A phenylalanine on one strand of the target, flanked by charged side chains and a glycine-rich loop, marked the binding site on a multiubiquitin domain-containing protein from an unclassified Mesorhizobium. The binder was a helical miniprotein of 81 residues.

Target sequence: MSDEMKTDGADDDHGHHGGDQKIDIKIDRETFKVDKERMTGHELRLLPTPPVGLERDFFEVVPGGSDRKIAETDVVELKNGMRFFTAPAQINPGCEG

Starting binder: SLKRMIVDAMENLFNVIDDIMKKENVTEEDLKEYEAVYNEIESTLKSVEKYGIVKGGGPRVLYLKEQKIDLKAYIEMKKAQ

The predicted pose of the binder on its target:
């Protein structure tokens, strides 16, 4: 008869990953250097001065494609050269991006 | 397609506008170029309206209209300097 024994893996924080470069992104016409690889739409809206309010929608320019609407709760994986823009939010009932 | 061409033109204009509005040492020849860019924006927006390009260009159209206003103000500011 075989016995099976399980130990849970010792998953340990070890990974101090030294000073990674900042990522350059653009929102409207401004360039921002960020030190995160992931930001929510809410966090992205806080980068400009003044912050982007909910009266404006937030979009990512997708090269060769349709713009991607970014909700405040969406998590965006940031890469150098990403471009975002804002536009007046649509006020039509039941019409959301 | 015509829709794709107009959408691509708007994307190109975003980059052009960014480049020209950040230039510090703006010459009179630069200003002539900026006015030509302004006219290109107007022509592009008129094409969007004429051909009913709504869905793929909706938010970009709104943004580009705002950039047109900003570019005009920028040109006028630089002329006064």
């Amino acid at each position: 008869m075989s016995d099976e024994m399980k130990t849970d893996g010792a998953d340990d924080d070890h990974g101090h990953h030294g000073g990674d470069q900042k990522i350059d992104i653009k929102i409207d016409r401004e360039t921002f250097k960020v030190d995160k690889e992931r930001m929510t739409g809410h966090e992205l809206r806080l980068l400009p001065t003044p912050p982007v309010g909910l009266e404006r929608d937030f979009f990512e320019v997708v090269p060769g494609g349709s713009d991607r609407k970014i909700a405040e709760t969406d998590v965006v994986e940031l890469k150098n050269g990403m471009r975002f823009f804002t536009a007046p939010a649509q006020i039509n009932p039941g019409c959301e991006g | 397609s015509l829709k794709r061409m107009i959408v691509d033109a708007m994307e190109n204009l975003f980059n052009v506008i960014d480049d020209i509005m950040k230039k510090e040492n703006v010459t009179e020849e630069d200003l002539k170029e900026y006015e030509a860019v302004y006219n290109e924006i107007e022509s592009t927006l008129k094409s969007v309206e004429k051909y009913g390009i709504v869905k793929g260009g909706g938010p970009r159209v709104l943004y580009l209209k705002e950039q047109k206003i900003d570019l005009k103000a920028y040109i006028e500011m630089k002329k006064a300097q």

The starting binder faced the target with helices 1 and 3. Each mutant carried one binder substitution and was compared with the parent sequence, the best design up to that point. All structures and effects were computed from models of the interface, and none was measured.

## Mutant 1: Y63G

Y63G was predicted to be severely damaging. Tyr63, in helix 3, had rested against target Asp28 and Phe85, and with glycine the binder could not be placed reliably. Glycine removes the ring and also favors helices poorly, so both packing and local structure may have suffered.

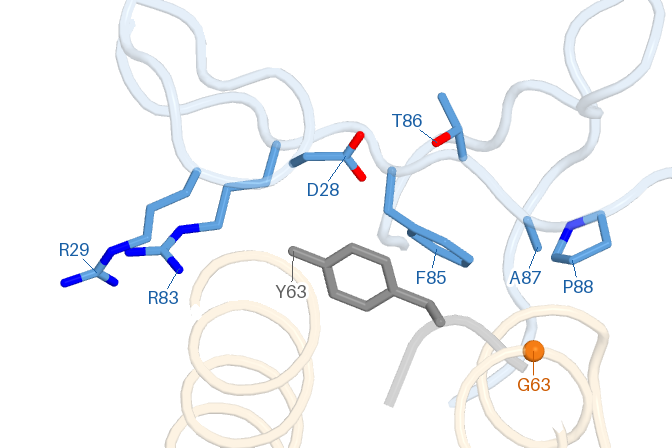
Y63G near target Asp28 and Phe85, with the old side chain gray, the new residue orange and target residues blue. Here and below, any dashes link polar atoms that lie close in one sampled model; the description keeps to bonds found in a majority of the models.

## Mutant 2: E66Y

The prediction for E66Y, also in helix 3, was damaging. Glu66 had formed a salt bridge with target Arg56 and touched Pro88. Tyrosine kept only the proline contact, and binder Leu62 lost target Ala87. Gains by binder Phe14 and Asp18 apparently did not make up for these losses.

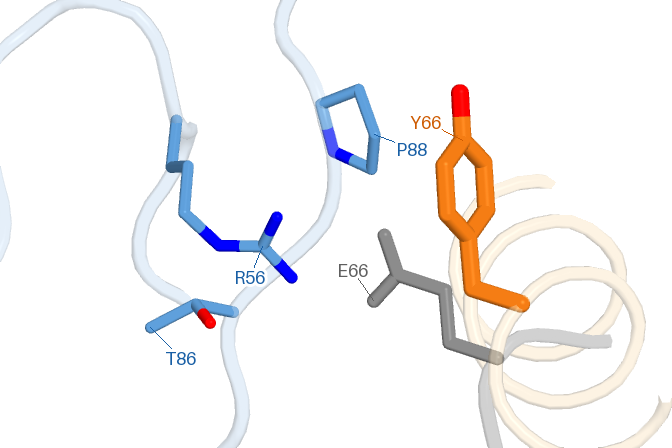
E66Y with target Arg56, Thr86 and Pro88.

## Mutant 3: F14R

F14R was predicted to be highly damaging. Phe14, in helix 1, had lain against target Arg83 and Phe85, whereas the mutant had no dependable binding mode. Replacing an aromatic ring with a positive charge beside a target arginine plausibly exchanged packing for repulsion.

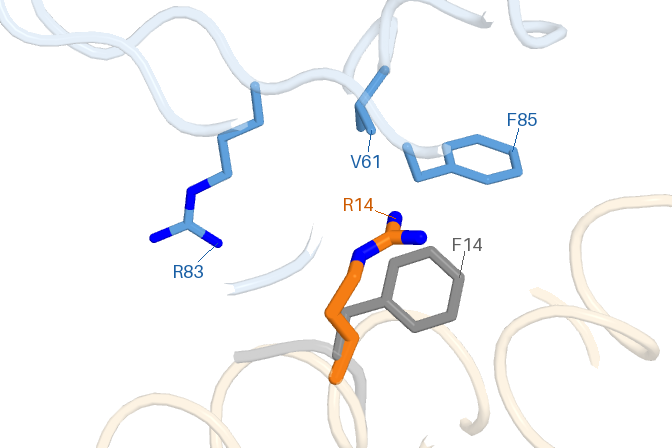
F14R with target Val61, Arg83 and Phe85.

## Mutant 4: K46R

K46R was predicted to be advantageous and was carried into the parent sequence. Neither lysine nor arginine at this helix 2 position made lasting contact with the target, and binder Phe14 lost its contact with target Phe85. The contacts did not explain the gain.

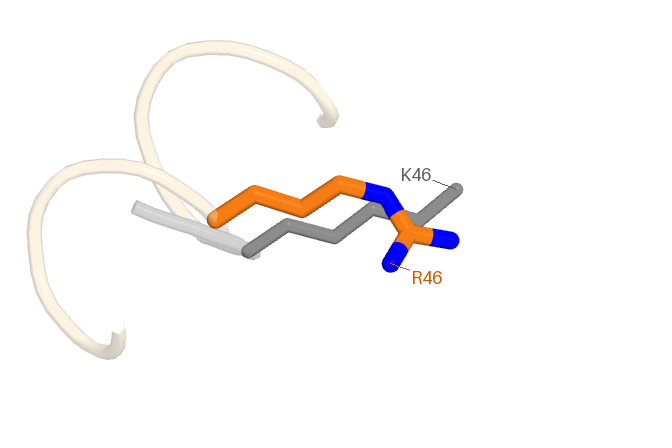
K46R, with no target residue close enough to be drawn.

## Mutant 5: K22D

K22D was predicted to be tolerated, with no clear change, and was not retained. In this parent, Lys22 of helix 1 had no persistent target partner, nor did its replacement. Binder Asp18, Gln67 and Asp70 lost contact with target Arg29. Meanwhile Phe14 gained packing on target Val61 and Phe85, and Asp18 on target Lys26, perhaps balancing the losses.

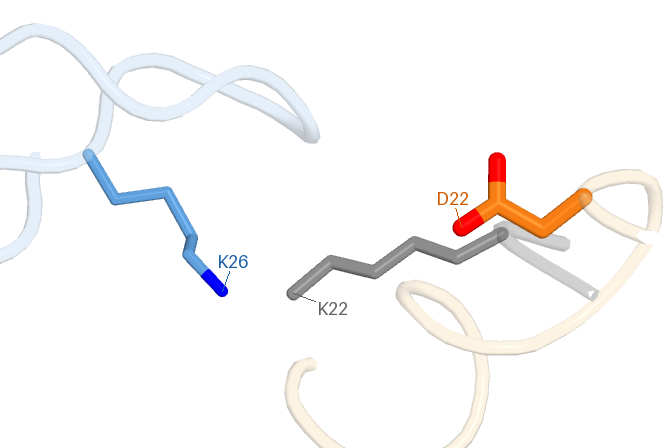
K22D beside target Lys26.

## Mutant 6: D70I

For D70I, the predicted effect was severely damaging. Asp70, in helix 3, had paired with target Arg29, and the isoleucine mutant gave no reliable complex. A hydrocarbon side chain cannot complement arginine's charge. However, K22D had lost the same salt bridge at no net cost, so the bulky, branched replacement may also have mattered.

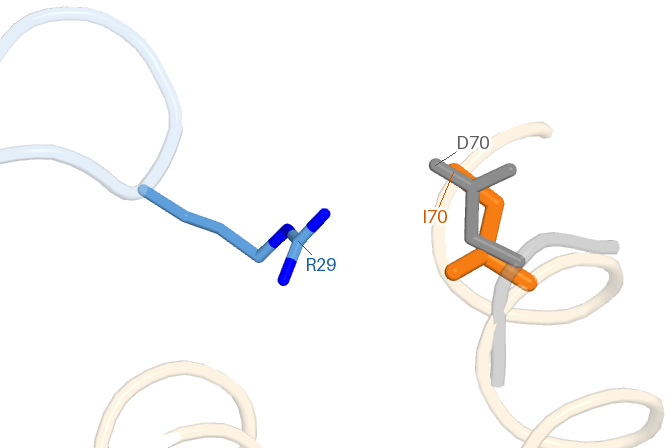
D70I beside target Arg29.

## Mutant 7: D18S

D18S was predicted to be strongly damaging. From helix 1, Asp18 had formed salt bridges with target Lys26 and Arg83 while touching Arg29. With serine, the binder's position became uncertain. This small, neutral residue probably left the basic cluster without a countercharge.

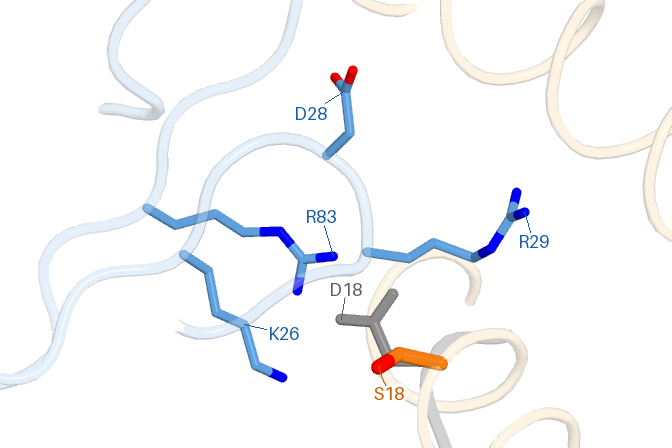
D18S, laid onto the parent's pose, with target Lys26, Asp28, Arg29 and Arg83.

## Mutant 8: Y63H

A severely damaging effect was predicted for Y63H. Histidine preserved tyrosine's contacts with target Asp28 and Phe85 and added a hydrogen bond to the backbone of Thr86. The contacts alone did not account for the decline, although the smaller, more polar ring may have fitted less well.

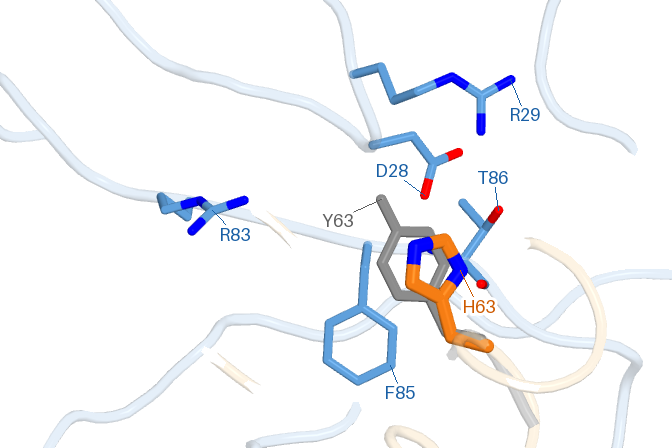
Y63H with target Asp28, Phe85 and Thr86.

## Mutant 9: R4K

R4K was predicted to be damaging. Arg4, near the start of helix 1, had leaned on Gly64 in the target loop, but lysine made no stable contact. With charge conserved, the difference probably lay in arginine's longer reach and flat guanidinium group, which can lie against exposed backbone.

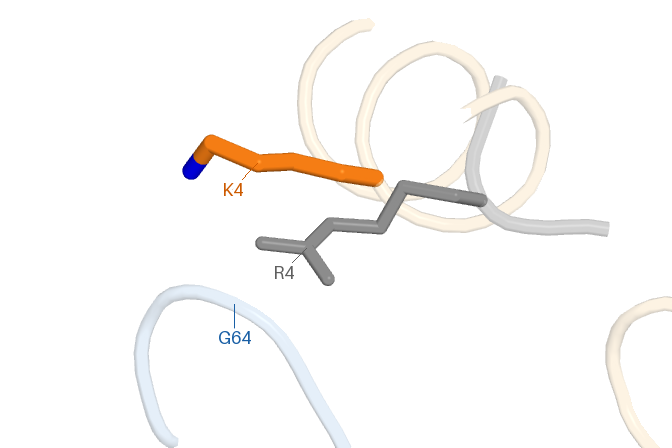
R4K beside target Gly64.

## Mutant 10: D8L

D8L was predicted to be advantageous and joined K46R in the parent sequence. Asp8, in helix 1, had lacked a regular target partner, whereas leucine settled against target Gly64. Binder Val7 also reached Gly64, Glu11 touched target Pro63, and Arg60 gained a hydrogen bond to the backbone of target Val62. A nonpolar side chain seemed to help the helix lie along this uncharged stretch of loop.

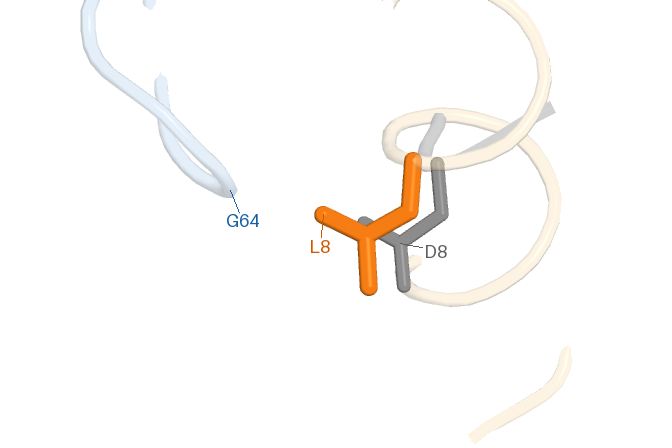
D8L beside target Gly64.

## Mutant 11: R60K

The predicted effect of R60K was advantageous, and the parent sequence became D8L/K46R/R60K. Arg60, in helix 3, had hydrogen-bonded to the backbone of target Val62 and Gly65. Lysine gave up those bonds but kept the salt bridge with target Asp67 and the packing on Asp67 and Phe85. Binder Glu11 gained contact with target Val61, suggesting that the slimmer side chain allowed a closer fit nearby.

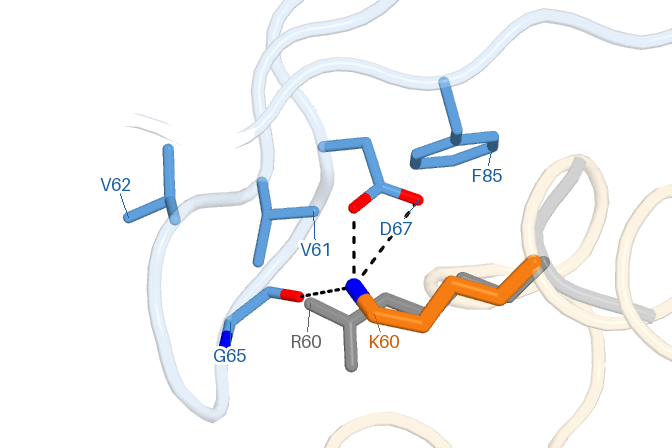
R60K with target Val61, Val62, Gly65, Asp67 and Phe85.

## Mutant 12: P59L

P59L was predicted to be highly damaging. Pro59, in helix 3, had nestled against target Phe59 and Phe85, and leucine left the complex without a well-defined arrangement. Both residues are nonpolar, so proline's compact shape or its constraint on the backbone was probably what counted.

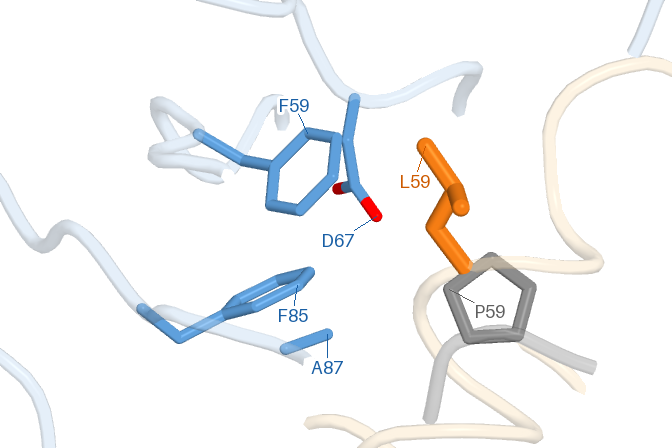
P59L with target Phe59, Asp67, Phe85 and Ala87.

## Mutant 13: F14Q

F14Q, too, was predicted to be severely damaging. In this parent, Phe14 had packed against target Arg83, and no trustworthy pose emerged with glutamine. Because a neutral replacement fared badly just as arginine had, loss of the hydrophobic ring was a likelier common cause than charge repulsion.

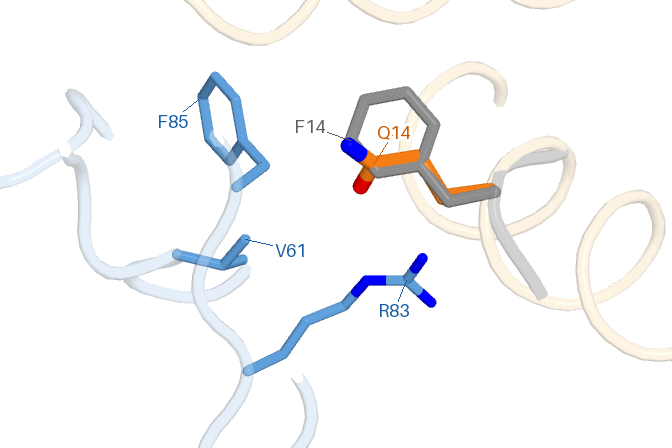
F14Q, laid onto the parent's pose, with target Val61, Arg83 and Phe85.

## Mutant 14: Y63W

The prediction for Y63W was strongly damaging. Tryptophan still contacted target Asp28 and Phe85 and added a hydrogen bond to Asp28. Binder Phe14 regained target Phe85, but Asp18 lost its salt bridge with target Arg83. The larger ring may have disturbed this neighboring pair. Together with the glycine and histidine mutants, this suggested a site closely matched to tyrosine.

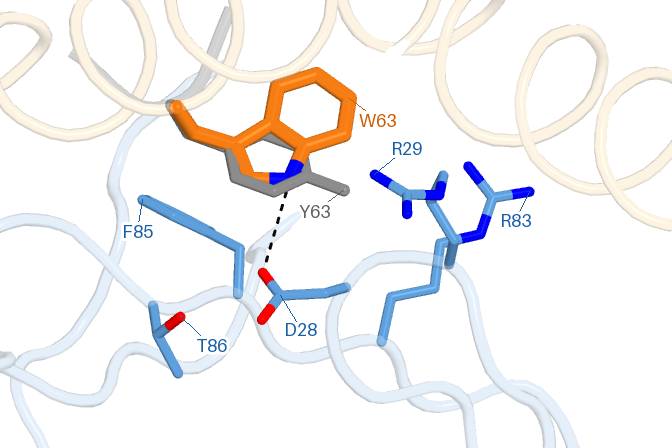
Y63W with target Asp28, Arg83 and Phe85.

## Mutant 15: K60S

K60S was predicted to be severely damaging. Lys60 had paired with target Asp67 and packed against it and Phe85, whereas the serine mutant could not be positioned with confidence. Serine presumably lacked both the charge and the length that lysine and arginine had supplied.

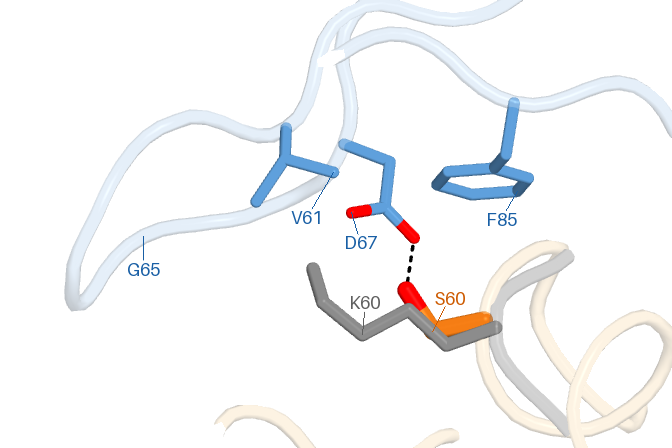
K60S with target Val61, Gly65, Asp67 and Phe85.

## Mutant 16: K60T

A highly damaging outcome was predicted for K60T. Threonine made a hydrogen bond to target Asp67 but lost lysine's salt bridge and its packing on Asp67 and Phe85. Binder Lys22 no longer sat near the similarly charged target Lys26, yet this relief was apparently insufficient. As with serine, a short hydroxyl side chain seemed a poor substitute for a long basic one.

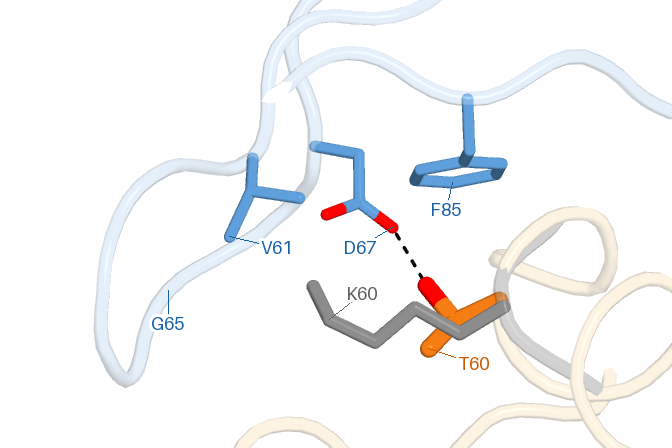
K60T with target Val61, Gly65, Asp67 and Phe85.

## Overall design and target preferences

The best design was D8L/K46R/R60K, which was predicted to be far better than the starting binder and had a confidently modelled interface.

Final binder: SLKRMIVLAMENLFNVIDDIMKKENVTEEDLKEYEAVYNEIESTLRSVEKYGIVKGGGPKVLYLKEQKIDLKAYIEMKKAQ

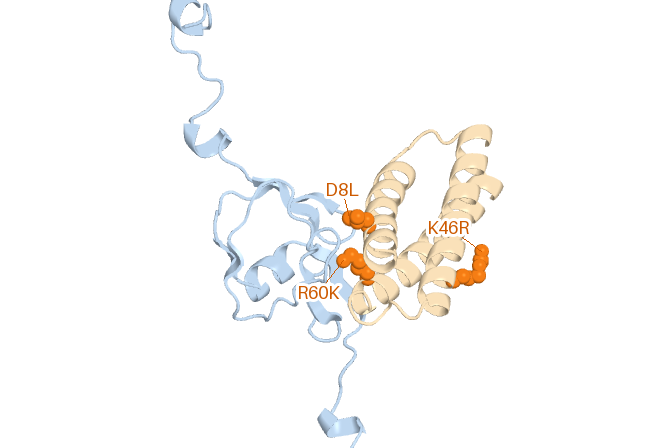
The final complex, with the target pale blue, the binder pale orange and side chains that differ from the start shown as orange spheres.

The predictions favored a close fit around target Phe85, provided by a compact proline at binder position 59, a long basic residue at 60 (lysine over arginine) and tyrosine at 63. They also favored the ring of binder Phe14 against target Arg83. Around this center, acidic binder residues complemented the basic surface, with Asp18 facing target Lys26 and Arg83, Glu66 facing Arg56, and Asp70 facing Arg29. At target Gly64, the preferred partners were arginine at binder position 4 and leucine at 8. Arginine at binder position 46 helped for reasons the contacts did not reveal, and position 22 accepted either charge.

The models argued against neutralizing the acidic positions, placing polar side chains at 14, shortening residue 60, enlarging residue 59, or exchanging Tyr63 for a smaller or larger residue. A new hydrogen bond at 60 or 63 did not compensate for the loss of a side chain with suitable shape and charge.